# Fitting a helical minibinder to a cupin sheet

How can two helices cover a sheet of greasy side chains while accommodating the charges at its edges? That is the problem posed by this site on a Nif11 domain/cupin domain protein from Rikenellaceae. Nothing here has been assayed: all structures and effects on binding are computed predictions.

Target sequence: MGNLFDKRGIVPPASTQEEGREAFDTLLSAFLPAGQPVRVERIMSFGQENGEWYDQAWDEWVMVARGEAVLEWEDGRTTELEAGDYLLIGAHRRHRVLRTSFDCVWLAVHLGGAGVSDSAYR

Starting binder, 67 residues: SEKEKRLEKFIGEVAKGVKKELFERFMKIYAPNGGSKEDEEQIKKLVDKIGEIIVSLLREELIERLQ

The two are predicted to dock like this:
Amino acid sequence: MGNLFDKRGIVPPASTQEEGREAFDTLLSAFLPAGQPVRVERIMSFGQENGEWYDQAWDEWVMVARGEAVLEWEDGRTTELEAGDYLLIGAHRRHRVLRTSFDCVWLAVHLGGAGVSDSAYR
Amino acid sequence: SEKEKRLEKFIGEVAKGVKKELFERFMKIYAPNGGSKEDEEQIKKLVDKIGEIIVSLLREELIERLQ
């Protein structure tokens, strides 16, 4: 006996990847005229704490669609986000997810260069 | 309802701001010297599609929050 849907309403698509307290869902993959990749993903976080540090060679636009999250920057400052908040994380700005609520949903747009994101779904 | 109207307006404003920011960043990275008109239109179409995804996601998640 199984359930087609998570109790919390999260529906994993065929390409959903799970890692730790996160699930990743690619919503769009596209290429700009010169072949630069753009990827849009939904990230579901279930109480993530002390996430891994990221240093990406591309810009990432990120928004919280549900719940709350705290980003920590390399200088130790933090940015608190709640539903509706968004920001652009510039290339090579080191950051991590310090913590999220148990029901946190993100939307991330990777405004990529030549490479694939070093996000946890790798 | 009045709550849903306020939410839809909020979602629209967020999407509009995000599309503007994404368009400016895409143009800076992928067409730093302005690019061709066709490249600009392709970038604009991609930004518009991302905006549709943003609206859909926000409506789905924030409507649930108001319940």
């Amino acid at each position: 006996m199984g359930n087609l849907f998570d109790k919390r309403g999260i529906v994993p698509p065929a390409s959903t990847q799970e890692e730790g307290r996160e699930a990743f869902d690619t919503l769009l993959s596209a290429f700009l005229p010169a072949g630069q990749p753009v990827r849009v993903e939904r990230i579901m976080s279930f109480g993530q704490e002390n996430g891994e540090w990221y240093d990406q060679a591309w810009d990432e636009w990120v928004m919280v669609a549900r719940g709350e999250a705290v980003l920590e920057w390399e200088d130790g400052r933090t940015t608190e986000l709640e539903a509706g908040d968004y920001l652009l994380i510039g290339a090579h700005r080191r950051h991590r997810v310090l913590r999220t609520s148990f029901d946190c949903v993100w939307l991330a747009v990777h405004l990529g260069g030549a490479g694939v994101s070093d996000s946890a779904y790798r | 309802s009045e709550k849903e109207k306020r939410l839809e307006k909020f979602i629209g404003e967020v999407a509009k701001g995000v599309k503007k920011e994404l368009f400016e960043r895409f143009m800076k990275i992928y067409a730093p010297n302005g690019g061709s008109k066709e490249d600009e239109e392709q970038i604009k179409k991609l930004v518009d599609k991302i905006g549709e995804i943003i609206v859909s996601l926000l409506r789905e998640e924030l409507i649930e929050r108001l319940q």

Throughout, “position” refers to the binder, while names such as W61 denote target residues. Each mutant is compared with the parent sequence, the best design so far.

## 1. Positions 29 and 33

We begin in the first helix, with I to M at position 29 and N to Y at position 33. The isoleucine rests against D59, while the asparagine has no lasting partner. Is this mutant predicted to bind more tightly than the parent sequence?

Yes, more tightly, and both substitutions stay. Methionine meets L32 and L111 and makes a backbone hydrogen bond to Q36, while tyrosine finds no steady contact. Better nonpolar coverage may help, but neither substitution can be credited alone.

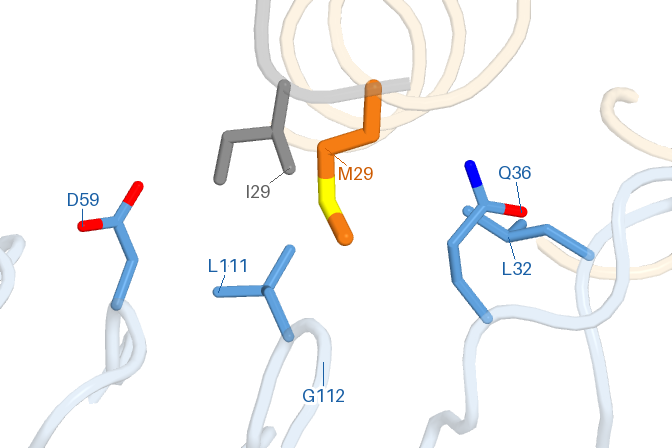
I to M at position 29 near L32, Q36, D59 and L111, with the old side chain gray, the new one orange and target residues blue. In every panel, a dashed line is a polar contact in that particular model; only those that persist from model to model count as bonds in the text.

## 2. Position 65

Late in the second helix, a binder arginine lies against R66. Does R to P at position 65 weaken the modelled interaction?

No, it tightens, and proline is kept. It only grazes R8 and R66, so the likely benefit is relief from repulsion between positive charges.

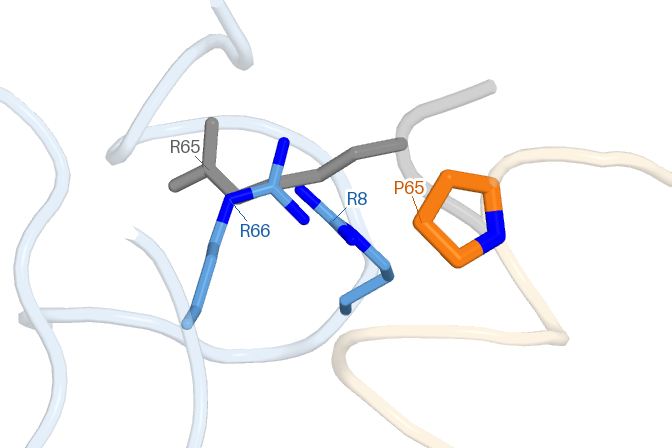
R to P at position 65, near R8 and R66.

## 3. Positions 60 and 61

Take E to R at position 60 with E to D at position 61. The first glutamate makes a backbone hydrogen bond to R8. The second touches A65, R66 and V105, forming a salt bridge and a backbone hydrogen bond with R66. Does the pair improve predicted binding?

No, it makes it far worse, and both are dropped. Arginine brings positive charge near R42, while the shorter aspartate loses the salt bridge. Either could be costly.

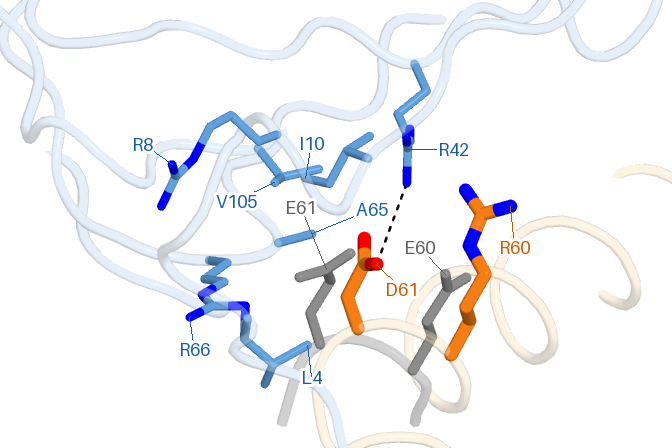
E to R at position 60 and E to D at position 61, near R8, R42, R66 and V105.

## 4. Positions 22 and 62

Consider L to R at position 22 and L to M at position 62, whose leucines contact W61 and A83 respectively. Would we expect these to mature affinity?

No, predicted affinity erodes sharply, and the leucines stay. The mutant has no reliably modelled placement, so its contacts are unknown. Putting charge in the nonpolar patch around W61 is a plausible cause, though it is not isolated here.

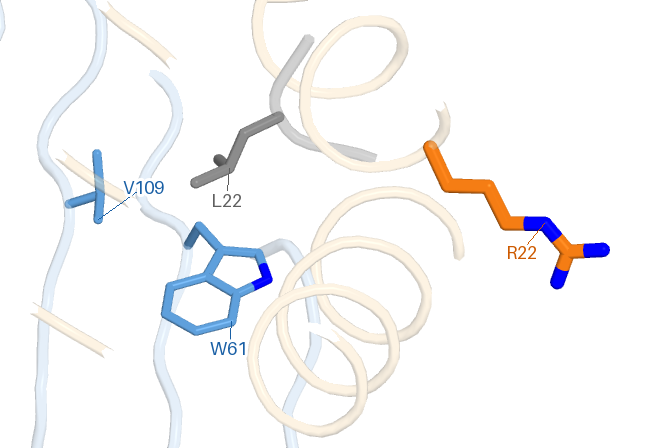
L to R at position 22, overlaid on the parent's pose near W61 and V109.

## 5. Positions 21 and 30

Now try E to Q at position 21 and Y to Q at position 30. The glutamate skims W61, Y86 and L88, and the tyrosine leans on loop residues P33 and A34. Does this mutant bind more tightly in the prediction?

Yes, and both carry forward. Position 21 settles against Y86, while position 30 keeps its loop contacts and hydrogen-bonds to the backbone of A34. Positions 22 and 25 also gain V109 and L111 respectively, suggesting that the first helix seats better.

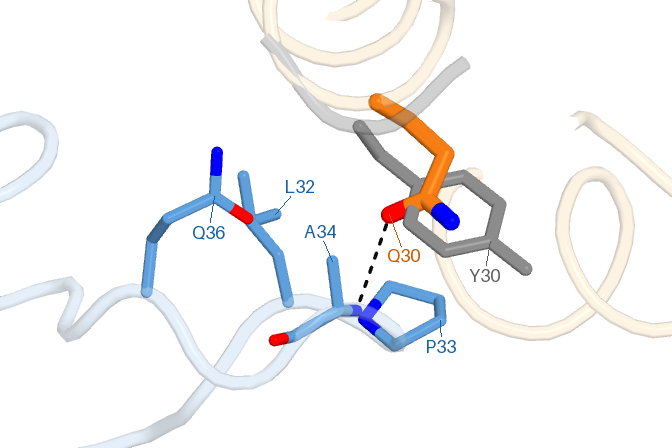
Y to Q at position 30, near P33 and A34.

## 6. Positions 30 and 39

That loop-bound glutamine shares P33 with a binder aspartate. Do Q to L at position 30 and D to E at position 39 weaken the computed interaction?

Yes, greatly, so neither is kept. Glutamate still touches P33, but leucine hardly reaches the loop and cannot hydrogen-bond through its side chain. A greasy group may suit this stretch of backbone poorly, although the longer acid could also contribute.

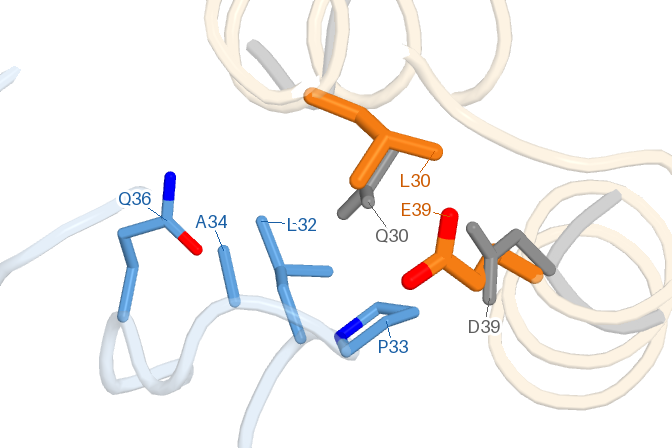
Q to L at position 30 and D to E at position 39, near P33 and A34.

## 7. Position 26

A binder phenylalanine sits among L32, V38 and L111. Does F to M at position 26 improve predicted binding?

Yes, and methionine joins the parent sequence. It keeps those partners, while position 46 gains A30 and position 53 gains L107. Removing the rigid ring probably lets the helices settle.

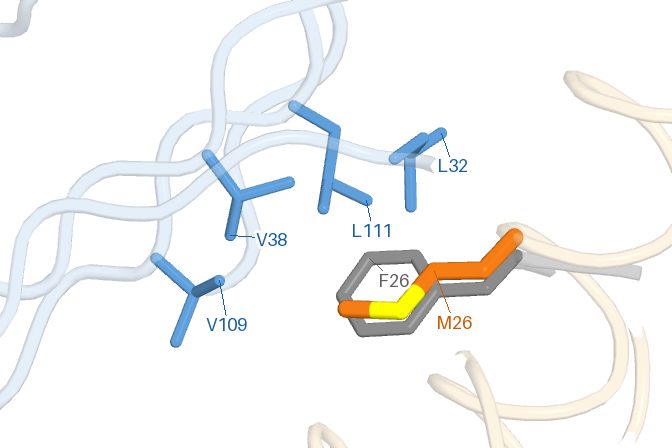
F to M at position 26, near L32, V38 and L111.

## 8. Positions 17 and 53

Next come G to V at position 17 and I to W at position 53. The glycine brushes Y86, and the isoleucine contacts L27, L28 and L107. Would this count as affinity maturation in the model?

No, computed affinity falls steeply, and both are discarded. Valine meets Y86, but tryptophan retains only L27, and position 57 loses V105. The large ring may disturb the second helix's fit, though valine cannot be cleared.

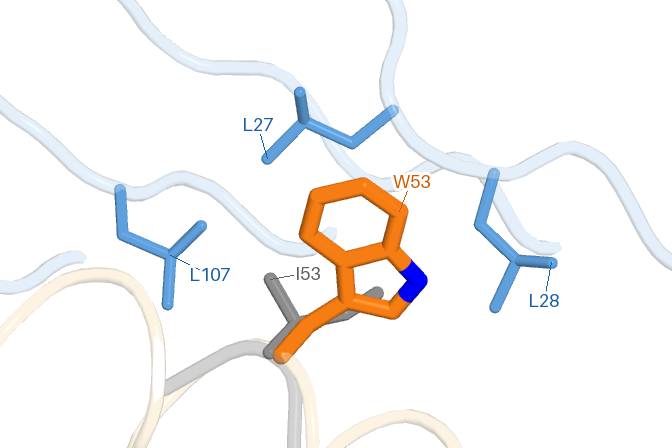
I to W at position 53, near L27, L28 and L107.

## 9. Positions 18 and 29

Suppose we make V to A at position 18 and M to I at position 29. The valine touches W61 and Y86, and the methionine engages L32, L111 and Q36. Is tighter binding predicted?

Yes, and both are adopted. Alanine keeps its aromatic neighbors and adds a backbone hydrogen bond to Y86, while the restored isoleucine holds L32 and L111 without the Q36 bond. Contacts shift elsewhere too, with position 14 gaining G84. A smaller residue at position 18 may allow a closer approach, but the substitutions are not separated.

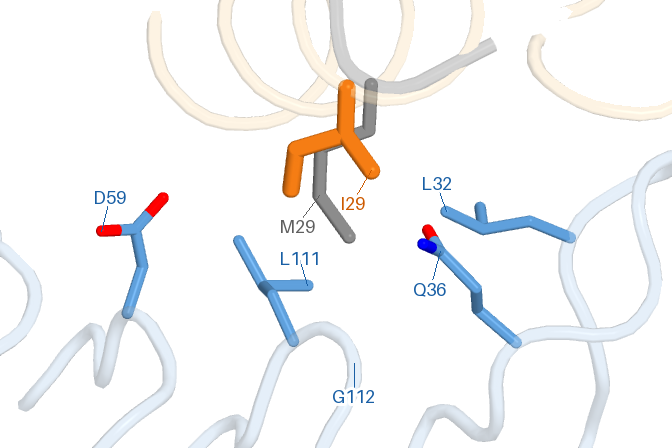
M to I at position 29, near L32, Q36 and L111.

## 10. Positions 54 and 62

Here we have I to W at position 54, which touches W61 and M63, and L to K at position 62, which touches A83. Does the modelled interaction weaken?

Yes, severely, so the parent sequence stands. Tryptophan trades W61 for L107, lysine has no stable partner, and position 53 loses V40 and L107. Crowding, loss of the A83 contact, or both could be responsible.

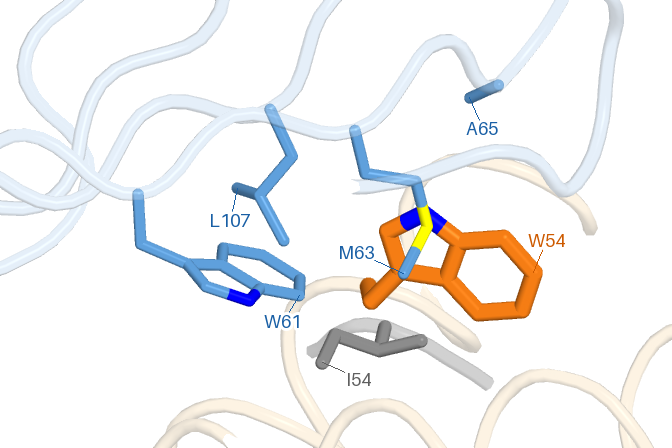
I to W at position 54, near W61, M63 and L107.

## 11. Positions 29 and 53

This mutant combines I to M at position 29, beside L32 and L111, with I to F at position 53, beside L27, L28, V40 and L107. Does predicted binding improve?

No, it is roughly unchanged, and both isoleucines remain. Methionine regains the backbone bond to Q36, while phenylalanine reaches only L27 and L28. The effects may cancel, or both may be small.

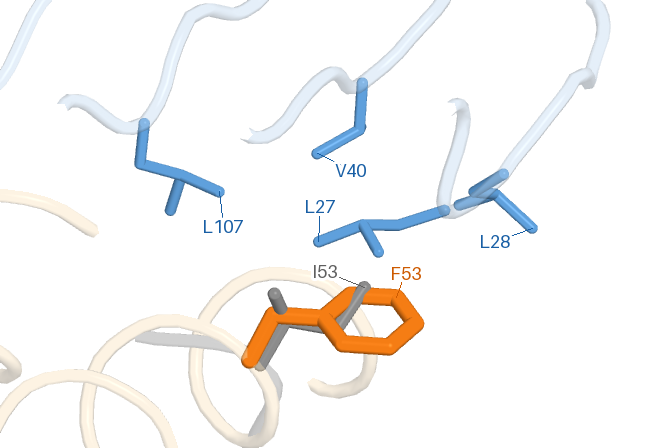
I to F at position 53, near L27, L28, V40 and L107.

## 12. Position 26

The binder's methionine here now rests on L32 and L111. Would M to S at position 26 be expected to mature affinity?

No, predicted affinity stays flat, and methionine is retained. Serine scarcely reaches either leucine, which suggests that shedding phenylalanine's bulk matters more than methionine's own contacts.

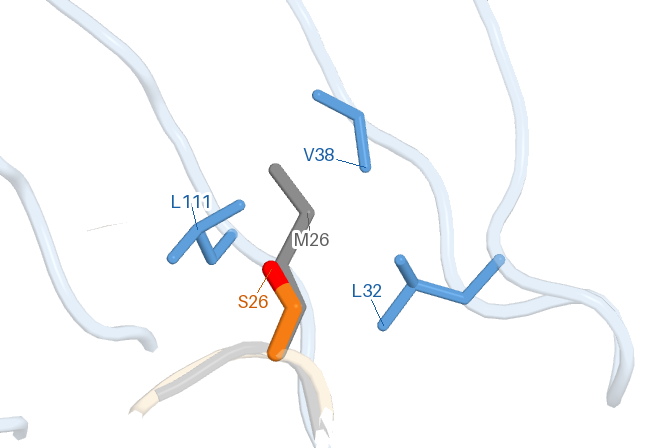
M to S at position 26, near L32, V38 and L111.

## 13. Positions 39 and 67

Take D to A at position 39, against P33, and Q to N at position 67, which has no regular target partner. Should we expect tighter binding than the parent's?

No, it is modelled as just as tight, and neither is adopted. Alanine still meets P33 and asparagine stays free, so the charge at position 39 seems dispensable.

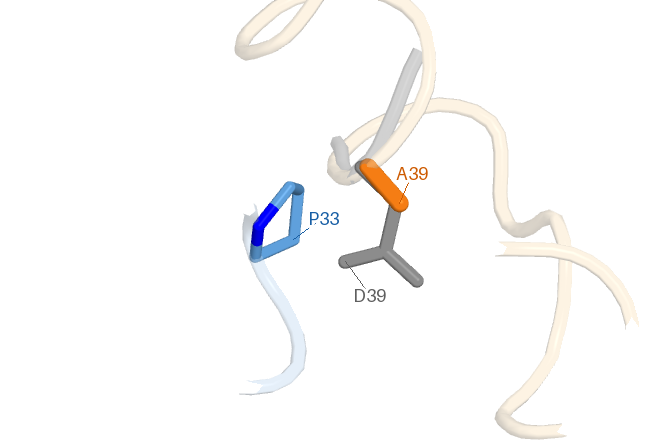
D to A at position 39, near P33.

## 14. Positions 18 and 50

Consider A to W at position 18 and I to F at position 50. The alanine sits against W61 and Y86, and the isoleucine against V40 and V109. Does the pair weaken the predicted interaction?

Yes, by a wide margin, and both are rejected. Tryptophan adds M63, and phenylalanine adds L28 and V38. Yet the backbone bond to Y86 disappears, and positions 14, 46 and 53 lose contacts. The rings may prop the helices away from the sheet.

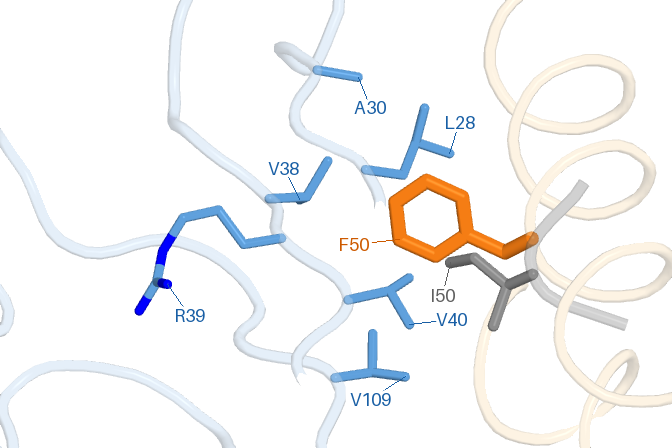
I to F at position 50, near L28, V38, V40 and V109.

## 15. Positions 10 and 39

Now make F to V at position 10, which lies on G84, and D to I at position 39, which lies on P33. Does computed binding improve?

No, the effect is about neutral, and the parent sequence continues. Valine loses G84 while isoleucine keeps P33, so neither original side chain appears essential.

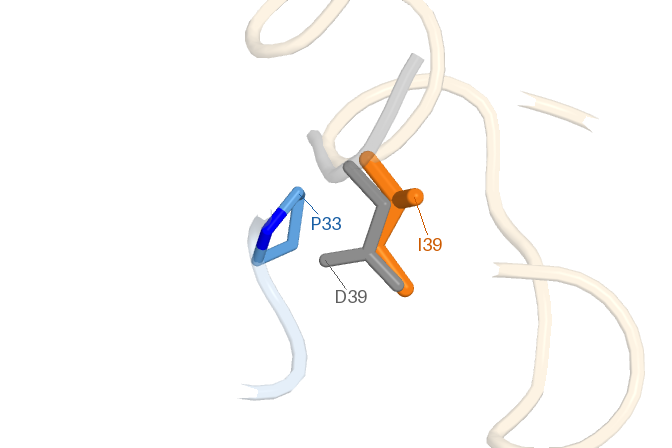
D to I at position 39, near P33.

## 16. Position 30

The binder's glutamine touches P33 and hydrogen-bonds to the backbone of A34. Would Q to S at position 30 mature affinity in the prediction?

No, it stays level, and glutamine remains. Serine loses the bond and only brushes L32 and P33. That bond therefore seems optional, and its loss alone is unlikely to explain mutant 6.

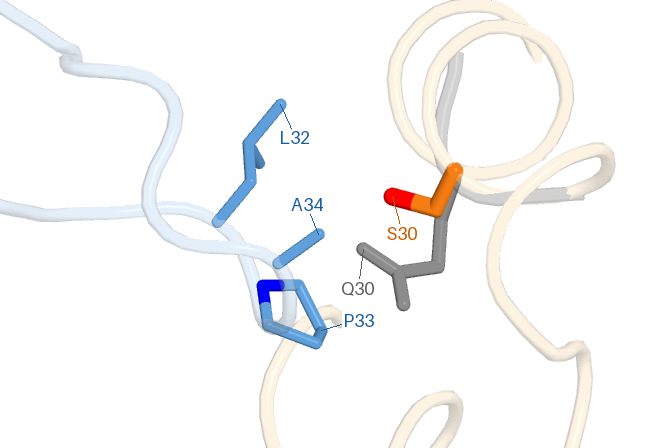
Q to S at position 30, near L32, P33 and A34.

## 17. Position 21

Another binder glutamine hydrogen-bonds to W61 and rests on Y86. Does Q to R at position 21 weaken the modelled interaction?

No, it is essentially unaffected, and glutamine is kept. Arginine exchanges those partners for L88, perhaps compensating with its long aliphatic stem.

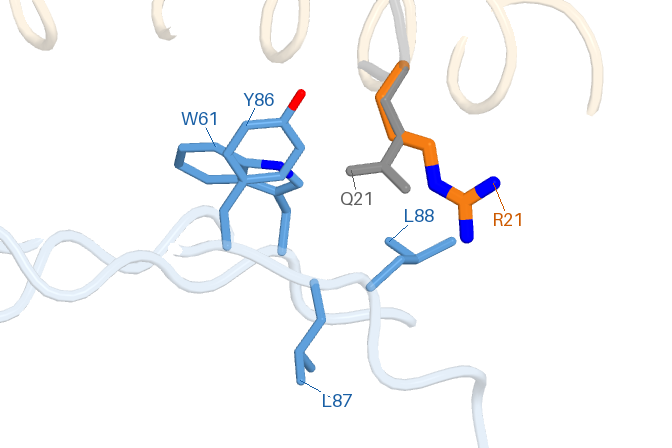
Q to R at position 21, near W61, Y86 and L88.

## What does this target want?

The best design is mutant 9, predicted to bind far better than the start, with a confidently modelled interface.

Its sequence: SEKEKRLEKFIGEVAKGAKKQLFERMMKIQAPYGGSKEDEEQIKKLVDKIGEIIVSLLREELIEPLQ

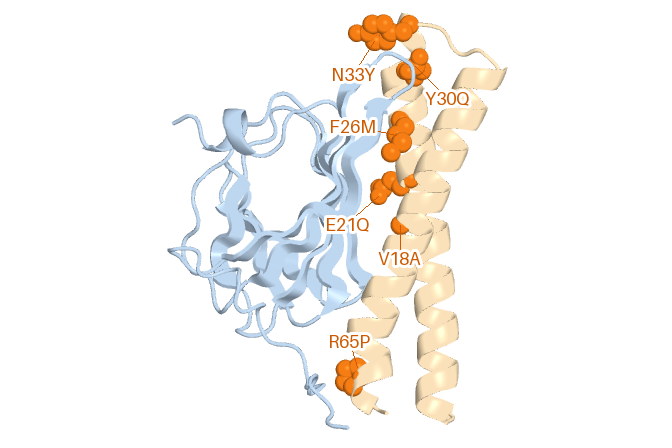
The final complex, with the target pale blue, the binder pale orange and side chains that differ from the start as orange spheres.

The predictions favor moderately sized aliphatic side chains across the sheet: leucine at positions 22, 46, 57 and 58, and isoleucine at 50, 53 and 54, with leucine at 62 covering A83. Position 18 appears best kept small, position 26 prefers methionine or serine to phenylalanine, and position 29 seems to accept isoleucine or methionine.

At the edges, the favored design pairs arginine at position 25 with D59 and glutamate at 61 with R66. Polar residues suit positions 21 and 30, while positions 10 and 39 allow some variety.

The predictions argue against positive charge beside R66. With less certainty, because those substitutions come in pairs, they also disfavor positive charge at positions 22, 60 and 62, a shortened acid at 61, leucine at 30, phenylalanine at 50, and tryptophan at 18, 53 or 54. On this sheet, a close fit appears to count for more than added bulk.